# A nanobody against a DUF3168 domain protein

The target is a DUF3168 domain-containing protein from Sphingomonadaceae.

Target sequence: MIAQAPIVARLLAAGFNHAEGVLEFAGLSEAPRVSPALFVVPERESAGANTLGAGAVDQKITEIFNVVVVVRTERRPGAVNEALGEAIGAVETALAGWMHPDASSHCQIAGGRLLSTDGQRVAWAMSFSVSRHFRKVSQ

Starting nanobody, numbered sequentially along the chain: EVQLVESGGGLVQPGGSLRLSCAASGGTIEGNFVGWFRQAPGKEREFVAAINAGFGLTAYADSVKGRFTISADNSKNTAYLQMNSLKPEDTAVYYCAKISFLFEFDWGQGTLVTVSS

Predicted starting complex, target first:
């Protein structure tokens, strides 16, 4: 699993005032007052076929992680959708095409989905994929 | 509106084990954190453990790591807290909560755990 800290650092460098790992979310007793609030959430890994023989290993590992975007507004309810769209665009600009230090591929958009909404707040999951290689020579 | 019912509390000797359950109705726990919190007499409520089964994630307070295990069964809409190696300091009312990514908390009524000789 690639490290979450470089993802958090990239989002903060892009100008977001809040980005945290998911463990910080689980320990919170109240909502952050900053909007947008971003949470980096690992999801899964999958391994491709080994491309080597004779006990040597070279496998591509595809990793999926999410950035959960939580947006709220004190303006009219429709304004939350505009703020969400702006936050999504900014996260895409920060991460799409970016090379994570542990990855062997650039970060790619993998999807998005609504998690929850109450009309003035929304939580949206943005999914990204990166690849790395596991390599071991035969011994 | 989700309703949460805790069960499994009781009296146990130090070093003993208990398993708490948190059954949800009126909504799903999938996609949210389900957490356990506890409150000893005269103290503030404190975080114990949380799980988000949709993301395969667990978190634990340092005081319970290695002794407590949180799990979920989405088909039963239920979260569990397996408590091993119990200490007198673990004595508290244990509360289950559903915590959305919007930081909305739905609380259960609590179950008492007493650890004493």
């Amino acid at each position: 699993m690639i490290a979450q800290a470089p993802i958090v650092a990239r989002l903060l460098a892009a100008g977001f005032n809040h980005a945290e790992g998911v463990l910080e979310f689980a320990g919170l007793s109240e909502a952050p007052r900053v909007s947008p609030a971003l949470f980096v959430v690992p999801e899964r890994e999958s391994a491709g076929a080994n491309t080597l023989g004779a006990g040597a290993v070279d496998q591509k590992i595809t990793e999926i992680f999410n950035v959960v975007v939580v947006v709220r507004t004190e303006r009219r309810p429709g304004a939350v959708n505009e703020a969400l769209g702006e936050a999504i665009g900014a996260v895409e600009t920060a991460l799409a095409g970016w090379m994570h230090p542990d990855a062997s591929s650039h970060c790619q958009i993998a999807g998005g989905r609504l998690l929850s909404t109450d009309g003035q707040r929304v939580a949206w999951a943005m999914s990204f994929s990166v690849s790395r290689h596991f390599r071991k020579v035969s011994q | 509106e989700v309703q949460l019912v805790e069960s499994g509390g009781g009296l146990v000797q130090p070093g003993g084990s208990l398993r708490l359950s948190c059954a949800a109705s009126g909504g799903t726990i999938e996609g949210n954190f389900v957490g356990w919190f506890r409150q000893a007499p005269g103290k503030e409520r404190e975080f114990v453990a949380a799980i988000n089964a949709g993301f395969g994630l667990t978190a634990y307070a340092d005081s319970v790591k290695g002794r407590f295990t949180i799990s979920a069964d989405n088909s039963k809409n239920t979260a569990y807290l397996q408590m091993n190696s119990l200490k007198p300091e673990d004595t508290a009312v244990y509360y289950c909560a559903k915590i959305s990514f919007l930081f909305e908390f739905d609380w259960g009524q609590g179950t008492l755990v007493t650890v004493s000789s």

Every structure and binding effect described here is a computer prediction, not a measurement.

## L102->F

Binder L102, in CDR3, lies against target S116, T117, R121 and V122, with a backbone hydrogen bond to R121. The L102->F interaction is predicted to gain strength over the starting design, and this variant becomes the reference.

F102 gives up T117 and the hydrogen bond but reaches target V70 and A123. The larger ring probably covers more of this nonpolar strand surface.

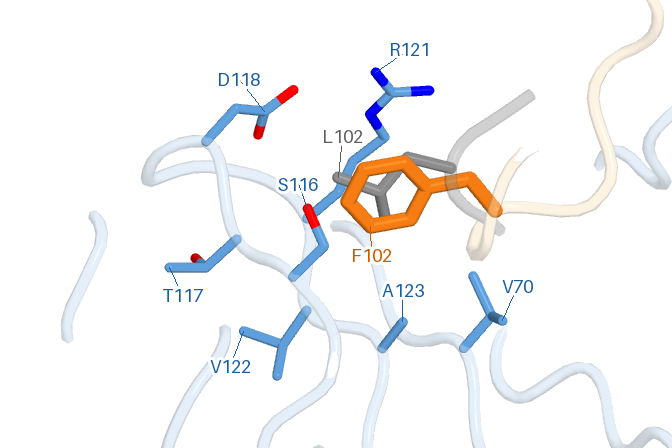
L102->F beside target V70, R121 and A123, with the old side chain gray, the new one orange and target residues blue. In every panel, a dashed line is a polar contact in that particular model; the text goes by what most predictions agree on, which may be fewer bonds.

## F55->R + L57->N + F103->S

In CDR2, F55 touches target V41, N66 and L115, and L57 touches target L23 and P42. F103, in CDR3, meets target F25, F39 and V68. The binder with these edits is predicted to underperform the reference badly and is dropped.

No reliable complex emerges. Trading hydrophobic anchors for polar groups is the likely cause, though no single edit can be blamed.

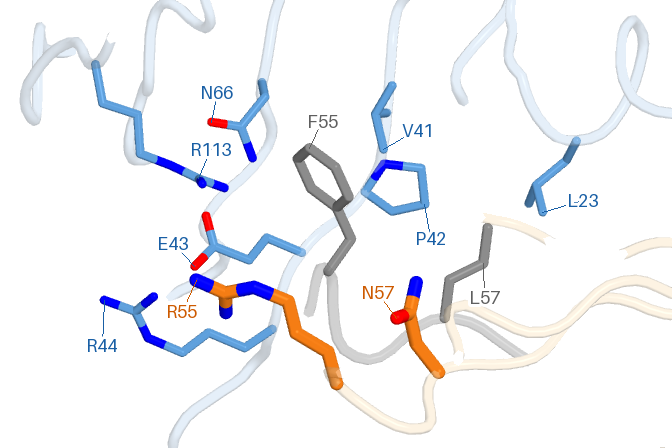
F55->R and L57->N near target L23, V41 and N66, with the variant overlaid on the earlier pose.

## F55->L + G56->R + L57->Y

Binder G56 only grazes target E43, between the hydrophobic contacts of F55 and L57. This mutant should, by prediction, bind more avidly than the reference, and replaces it.

L55 keeps the phenylalanine's partners and adds target V68. R56 forms a salt bridge with target E43, despite the like charge of target R44 nearby. Y57 rests against target V41 and P42 and hydrogen-bonds to the backbone of target L23. Added polar pairing with preserved packing plausibly explains the joint gain.

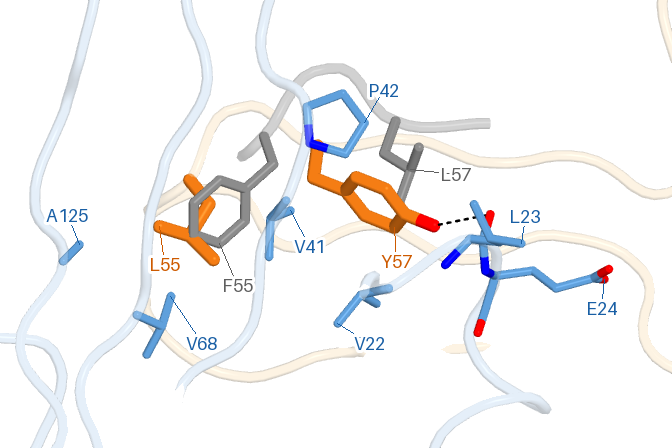
F55->L and L57->Y among target L23, V41, P42 and V68.

## R56->T + Y57->F + F101->L

R56 supplies the salt bridge and Y57 the hydrogen bond, while F101 in CDR3 covers target F39, V68, V70 and L115. The predicted result is a regression, so the reference stands.

T56 hardly reaches target E43, F57 packs but has no hydroxyl to donate, and L101 touches only target L115 and S116. Any of these losses could contribute.

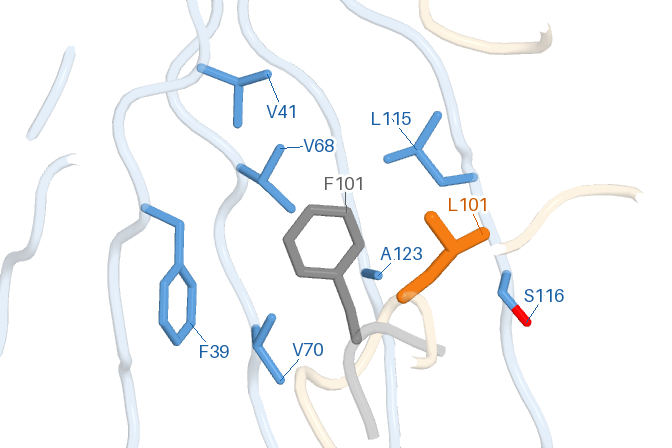
F101->L beside target F39, V68, V70 and L115.

## K98->N + F101->H + F103->I

Binder K98 has no lasting target contact. F101 occupies its hydrophobic patch, and F103 now spans target L28, E30, A31, P32 and F39. Predicted binding is impaired, and the edits are discarded.

The binder shifts, with N98 still out of contact. H101 moves to target S116, T117, D118 and R121, and I103 touches just target A31 and R121. Both leave target F39, suggesting that the phenylalanines help seat CDR3.

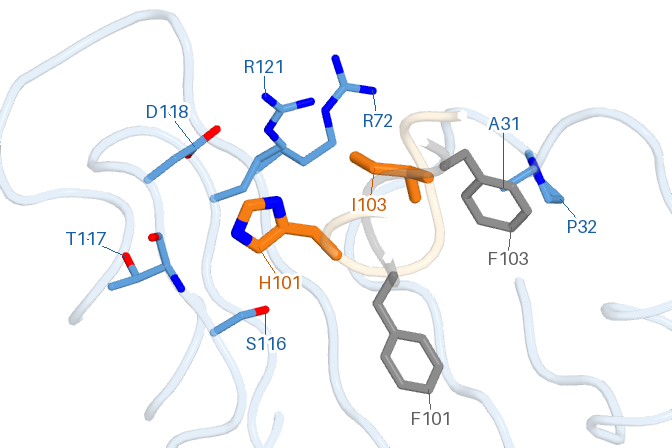
F101->H and F103->I near target A31, S116, D118 and R121.

## L55->Y + R56->M + E104->D

L55 sits among target V41, N66, V68 and L115, while R56 and E104 form salt bridges with target E43 and R121, respectively. With these edits the nanobody is predicted to be a poorer binder, and the reference is kept.

In an altered pose, D104 preserves its bridge but M56 loses contact. Y55 turns toward target E43 and hydrogen-bonds to target R113. The CDR2 losses therefore seem the likelier cause.

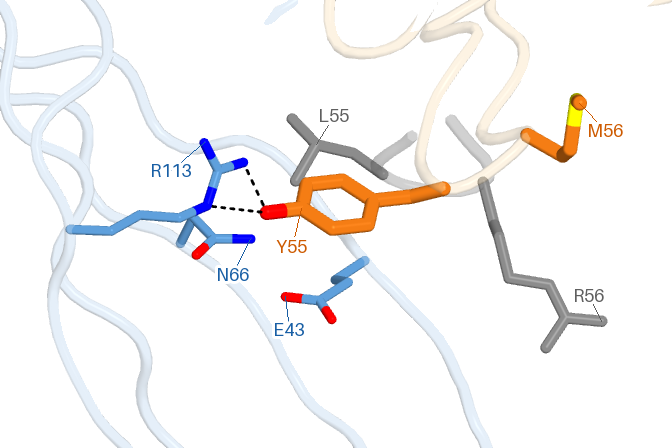
L55->Y and R56->M near target E43, N66 and R113, with the old binder overlaid on the new pose.

## Y57->E

Binder Y57 links the target's L23 backbone with its V41 and P42. The Y57->E interaction is predicted to lose much of the reference's strength, and the tyrosine stays.

E57 touches only target E43, and the binder moves, pulling its F33 and F37 off target F25. A carboxylate probably suits neither the nonpolar site nor its acidic neighbor.

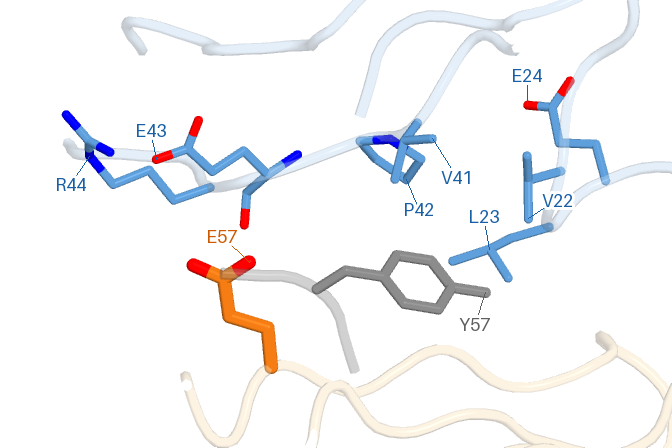
Y57->E beside target L23, V41, P42 and E43.

## L55->K + I99->A + E104->S

L55 lies in the target's V41 patch, I99 in CDR3 touches target F25, and E104 pairs with target R121. This binder is expected to fall far short of the reference and is set aside.

Its placement on the target is uncertain. Putting a charge in a nonpolar patch, trimming a hydrophobic contact and removing a salt bridge could each do harm.

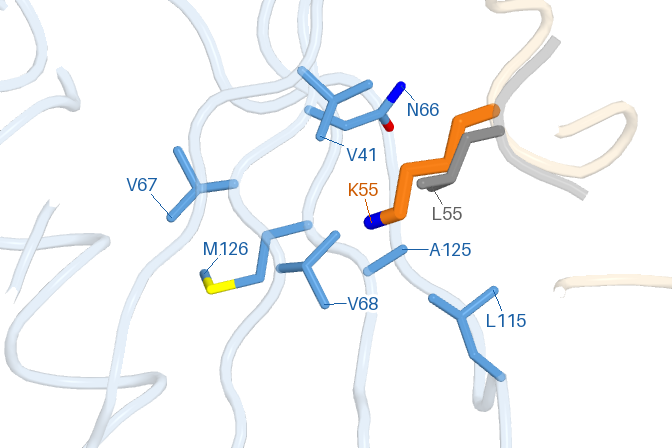
L55->K near target V41, V68 and L115, with the variant overlaid on the earlier pose.

## G31->Y + F33->I + Y57->M

In CDR1, G31 skims target L115 and F33 contacts target V22, F25 and L28, while Y57 in CDR2 holds its hydrogen bond. The mutant is predicted to bind much less avidly than the reference, which remains.

Y31 does reach target L115, but I33 retains only target F25. M57 touches target V22 and V41 without the hydrogen bond. Binder F37 and F47 also lose target F25, so thinner packing around that ring may matter.

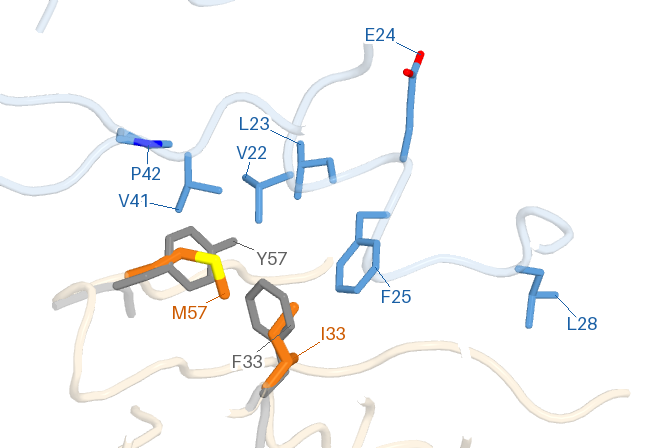
F33->I and Y57->M near target V22, F25, L28 and V41.

## G35->Y + R56->P + Y57->K

Binder G35 lies just within reach of target F25, and R56 and Y57 grip the target's V41 to E43 segment. The prediction is a large regression, and nothing is carried forward.

No dependable pose is found. The edits remove the salt bridge and the ring at 57, and Y35 may crowd target F25, but their effects cannot be separated.

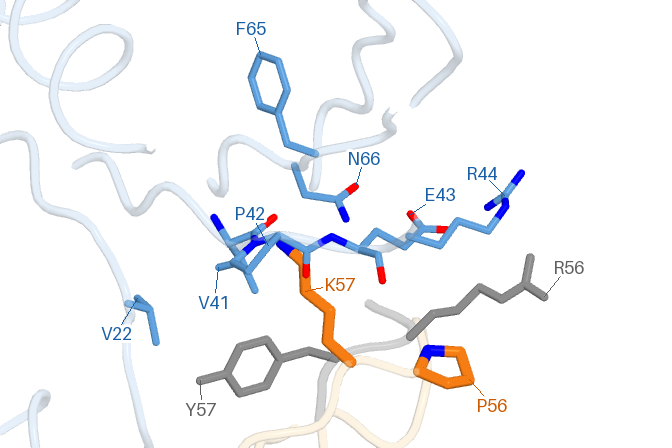
R56->P and Y57->K near target V41, P42 and E43, with the variant overlaid on the earlier pose.

## Y57->S

The Y57 ring covers target V41 and P42 while it bonds to target L23. Modelled binding of the Y57->S variant is impaired, leaving the reference in place.

S57 hydrogen-bonds to the target's P42 backbone instead. That bond apparently cannot replace the tyrosine's reach and packing.

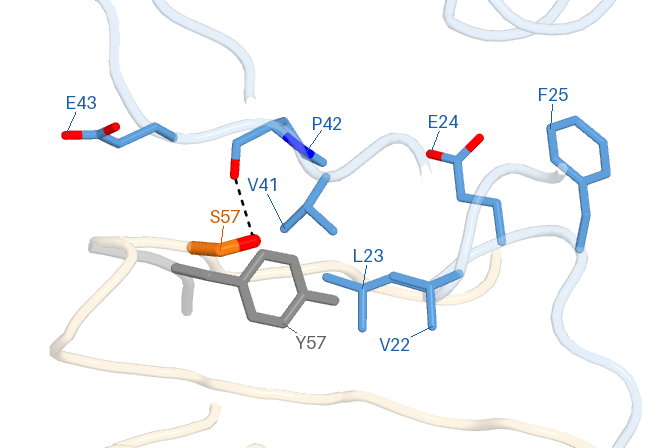
Y57->S beside target L23, V41 and P42.

## Y57->I

Here an aliphatic side chain replaces the tyrosine that touches target L23, V41 and P42. The prediction is a far poorer binder, and the edit is dropped.

I57 keeps only target P42, and binder G54 loses its backbone hydrogen bond to target R113. Hydrophobicity alone seems insufficient, although the contacts do not clearly explain why isoleucine fares worse than serine.

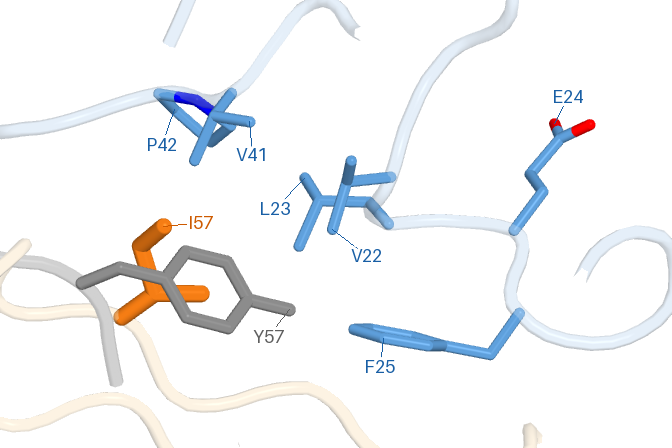
Y57->I beside target L23, V41 and P42.

## Y57->P

Proline takes the place of the same tyrosine, between target L23 and P42. The computed interaction loses strength against the reference, which is retained.

P57 merely brushes target V41, P42 and E43, and the pose changes. Like the other replacements, it probably fails to combine broad packing with a bond to target L23.

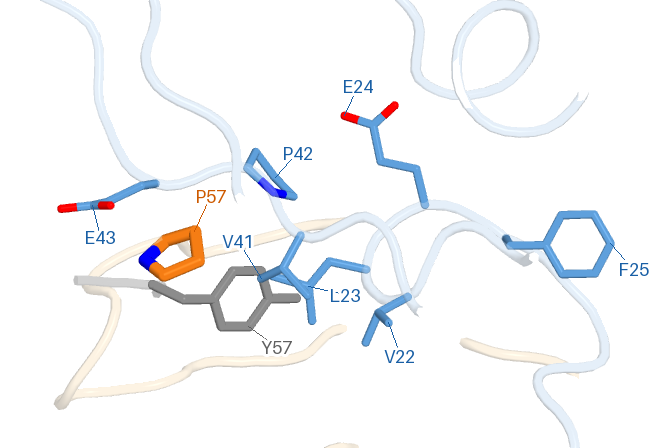
Y57->P beside target V41, P42 and E43.

## F103->Y

Binder F103 lies along the target's L28 to P32 loop and against its F39. The binder with F103->Y is predicted to roughly match the reference, so phenylalanine is kept.

Y103 preserves those contacts and adds target S29. The ring appears to do the work, with the hydroxyl merely tolerated.

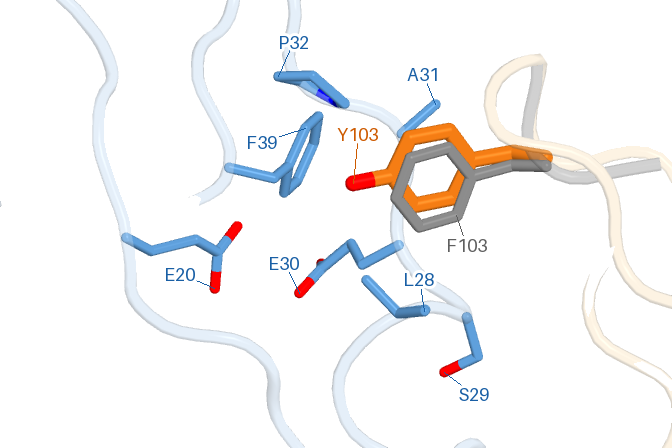
F103->Y beside target L28, S29, P32 and F39.

## N52->H + G54->A + F105->P

In CDR2, N52 has no stable contact and G54 makes a backbone hydrogen bond to target R113. F105, in CDR3, grazes target L28. This mutant is expected to bind more avidly and becomes the reference.

H52 now rests on target L115, A54 meets target R113 through packing instead, and P105 makes no persistent contact. The gain may come from the new packing or from stiffer loops, but no edit is isolated.

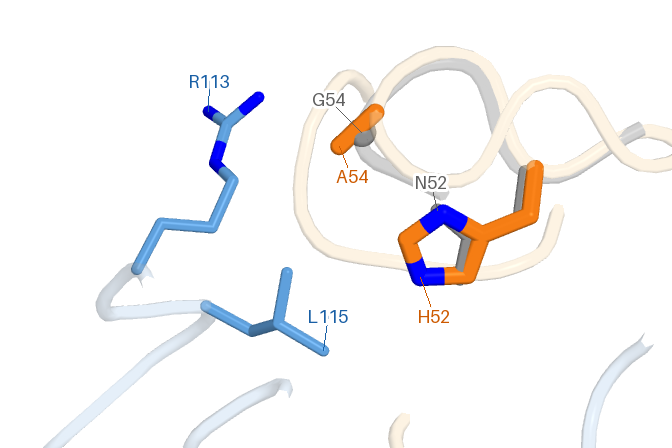
N52->H and G54->A beside target R113 and L115.

## G31->L

Binder G31, lacking a side chain, makes only faint contact with target L115. The prediction is an improvement on the reference, and G31->L is carried forward.

L31 settles against target L115, while binder L55 lets go of it. A nonpolar side chain probably covers this leucine better. Y31 reached it too, but the accompanying edits obscure that variant's lesson.

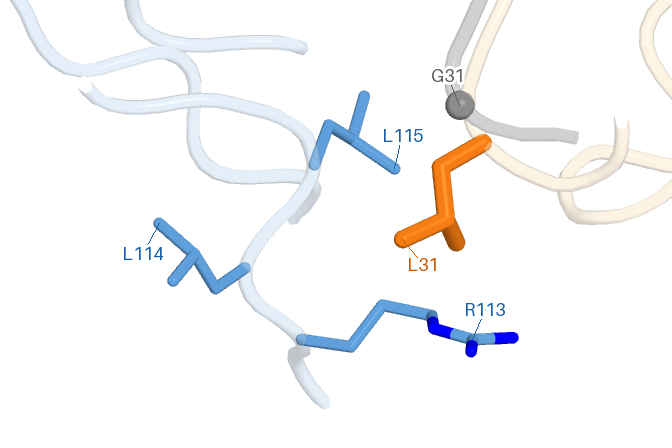
G31->L beside target R113, L114 and L115.

## A54->W + L55->N + F103->I

A54 lightly touches target R113, L55 contacts target V41 and N66, and F103 meets target A31, P32 and F39. Predicted binding is severely impaired, and the reference stands.

The complex cannot be modelled with confidence. Extra bulk at 54, polarity at 55 and loss of the ring at 103 are all plausible causes.

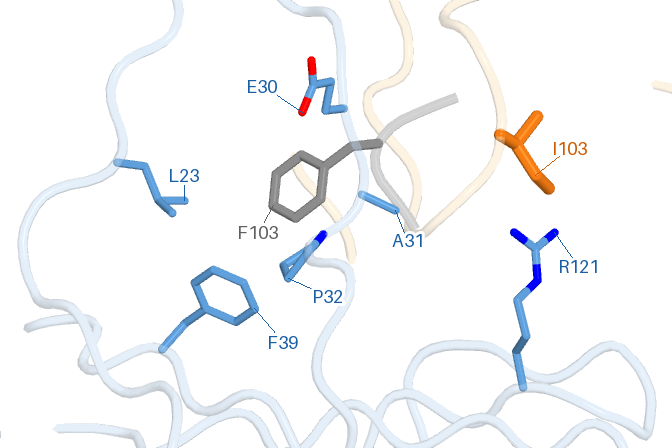
F103->I near target A31, P32 and F39, with the variant overlaid on the earlier pose.

## What the target wants from a binder

The best design carries G31->L, N52->H, G54->A, F55->L, G56->R, L57->Y, L102->F and F105->P. It has a confidently modelled interface and is predicted to bind far better than the start.

Final sequence: EVQLVESGGGLVQPGGSLRLSCAASGGTIELNFVGWFRQAPGKEREFVAAIHAALRYTAYADSVKGRFTISADNSKNTAYLQMNSLKPEDTAVYYCAKISFFFEPDWGQGTLVTVSS

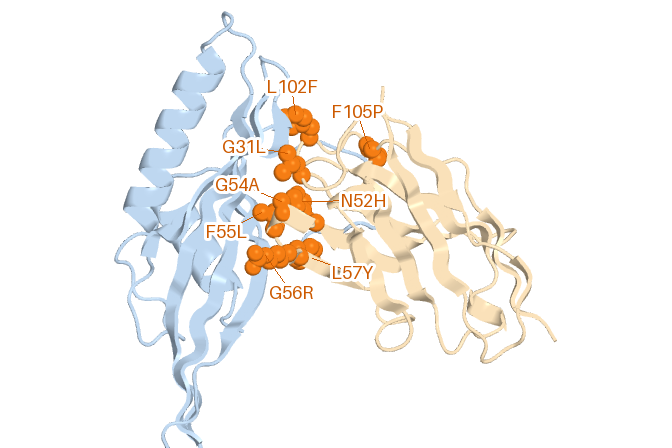
The final complex, with the target pale blue, the binder pale orange and changed side chains as orange spheres.

The predictions favor broad nonpolar coverage of the target's strands and neighboring loop. In CDR3, that means F101 over target F39, V41, V68 and L115, F102 toward target V70 and A123, and phenylalanine or tyrosine at 103 against target P32 and F39. Binder F33, F37, F47, A50 and I99 surround target F25, L31 and H52 cover target L115, and L55 meets target V41 and N66.

Position 57 favors tyrosine, against target V41 and P42. Every single replacement lowers predicted binding, although its hydrogen bond to target L23 is not evident in the final model. Complementary charges complete the interface, with binder R56 facing target E43 and binder E104 facing target R121.

The predictions argue against charged, small or aliphatic substitutes for Y57. On the less direct evidence of combined edits, they also disfavor polar residues at 55, loss of either salt bridge, and smaller side chains at 33, 101 and 103.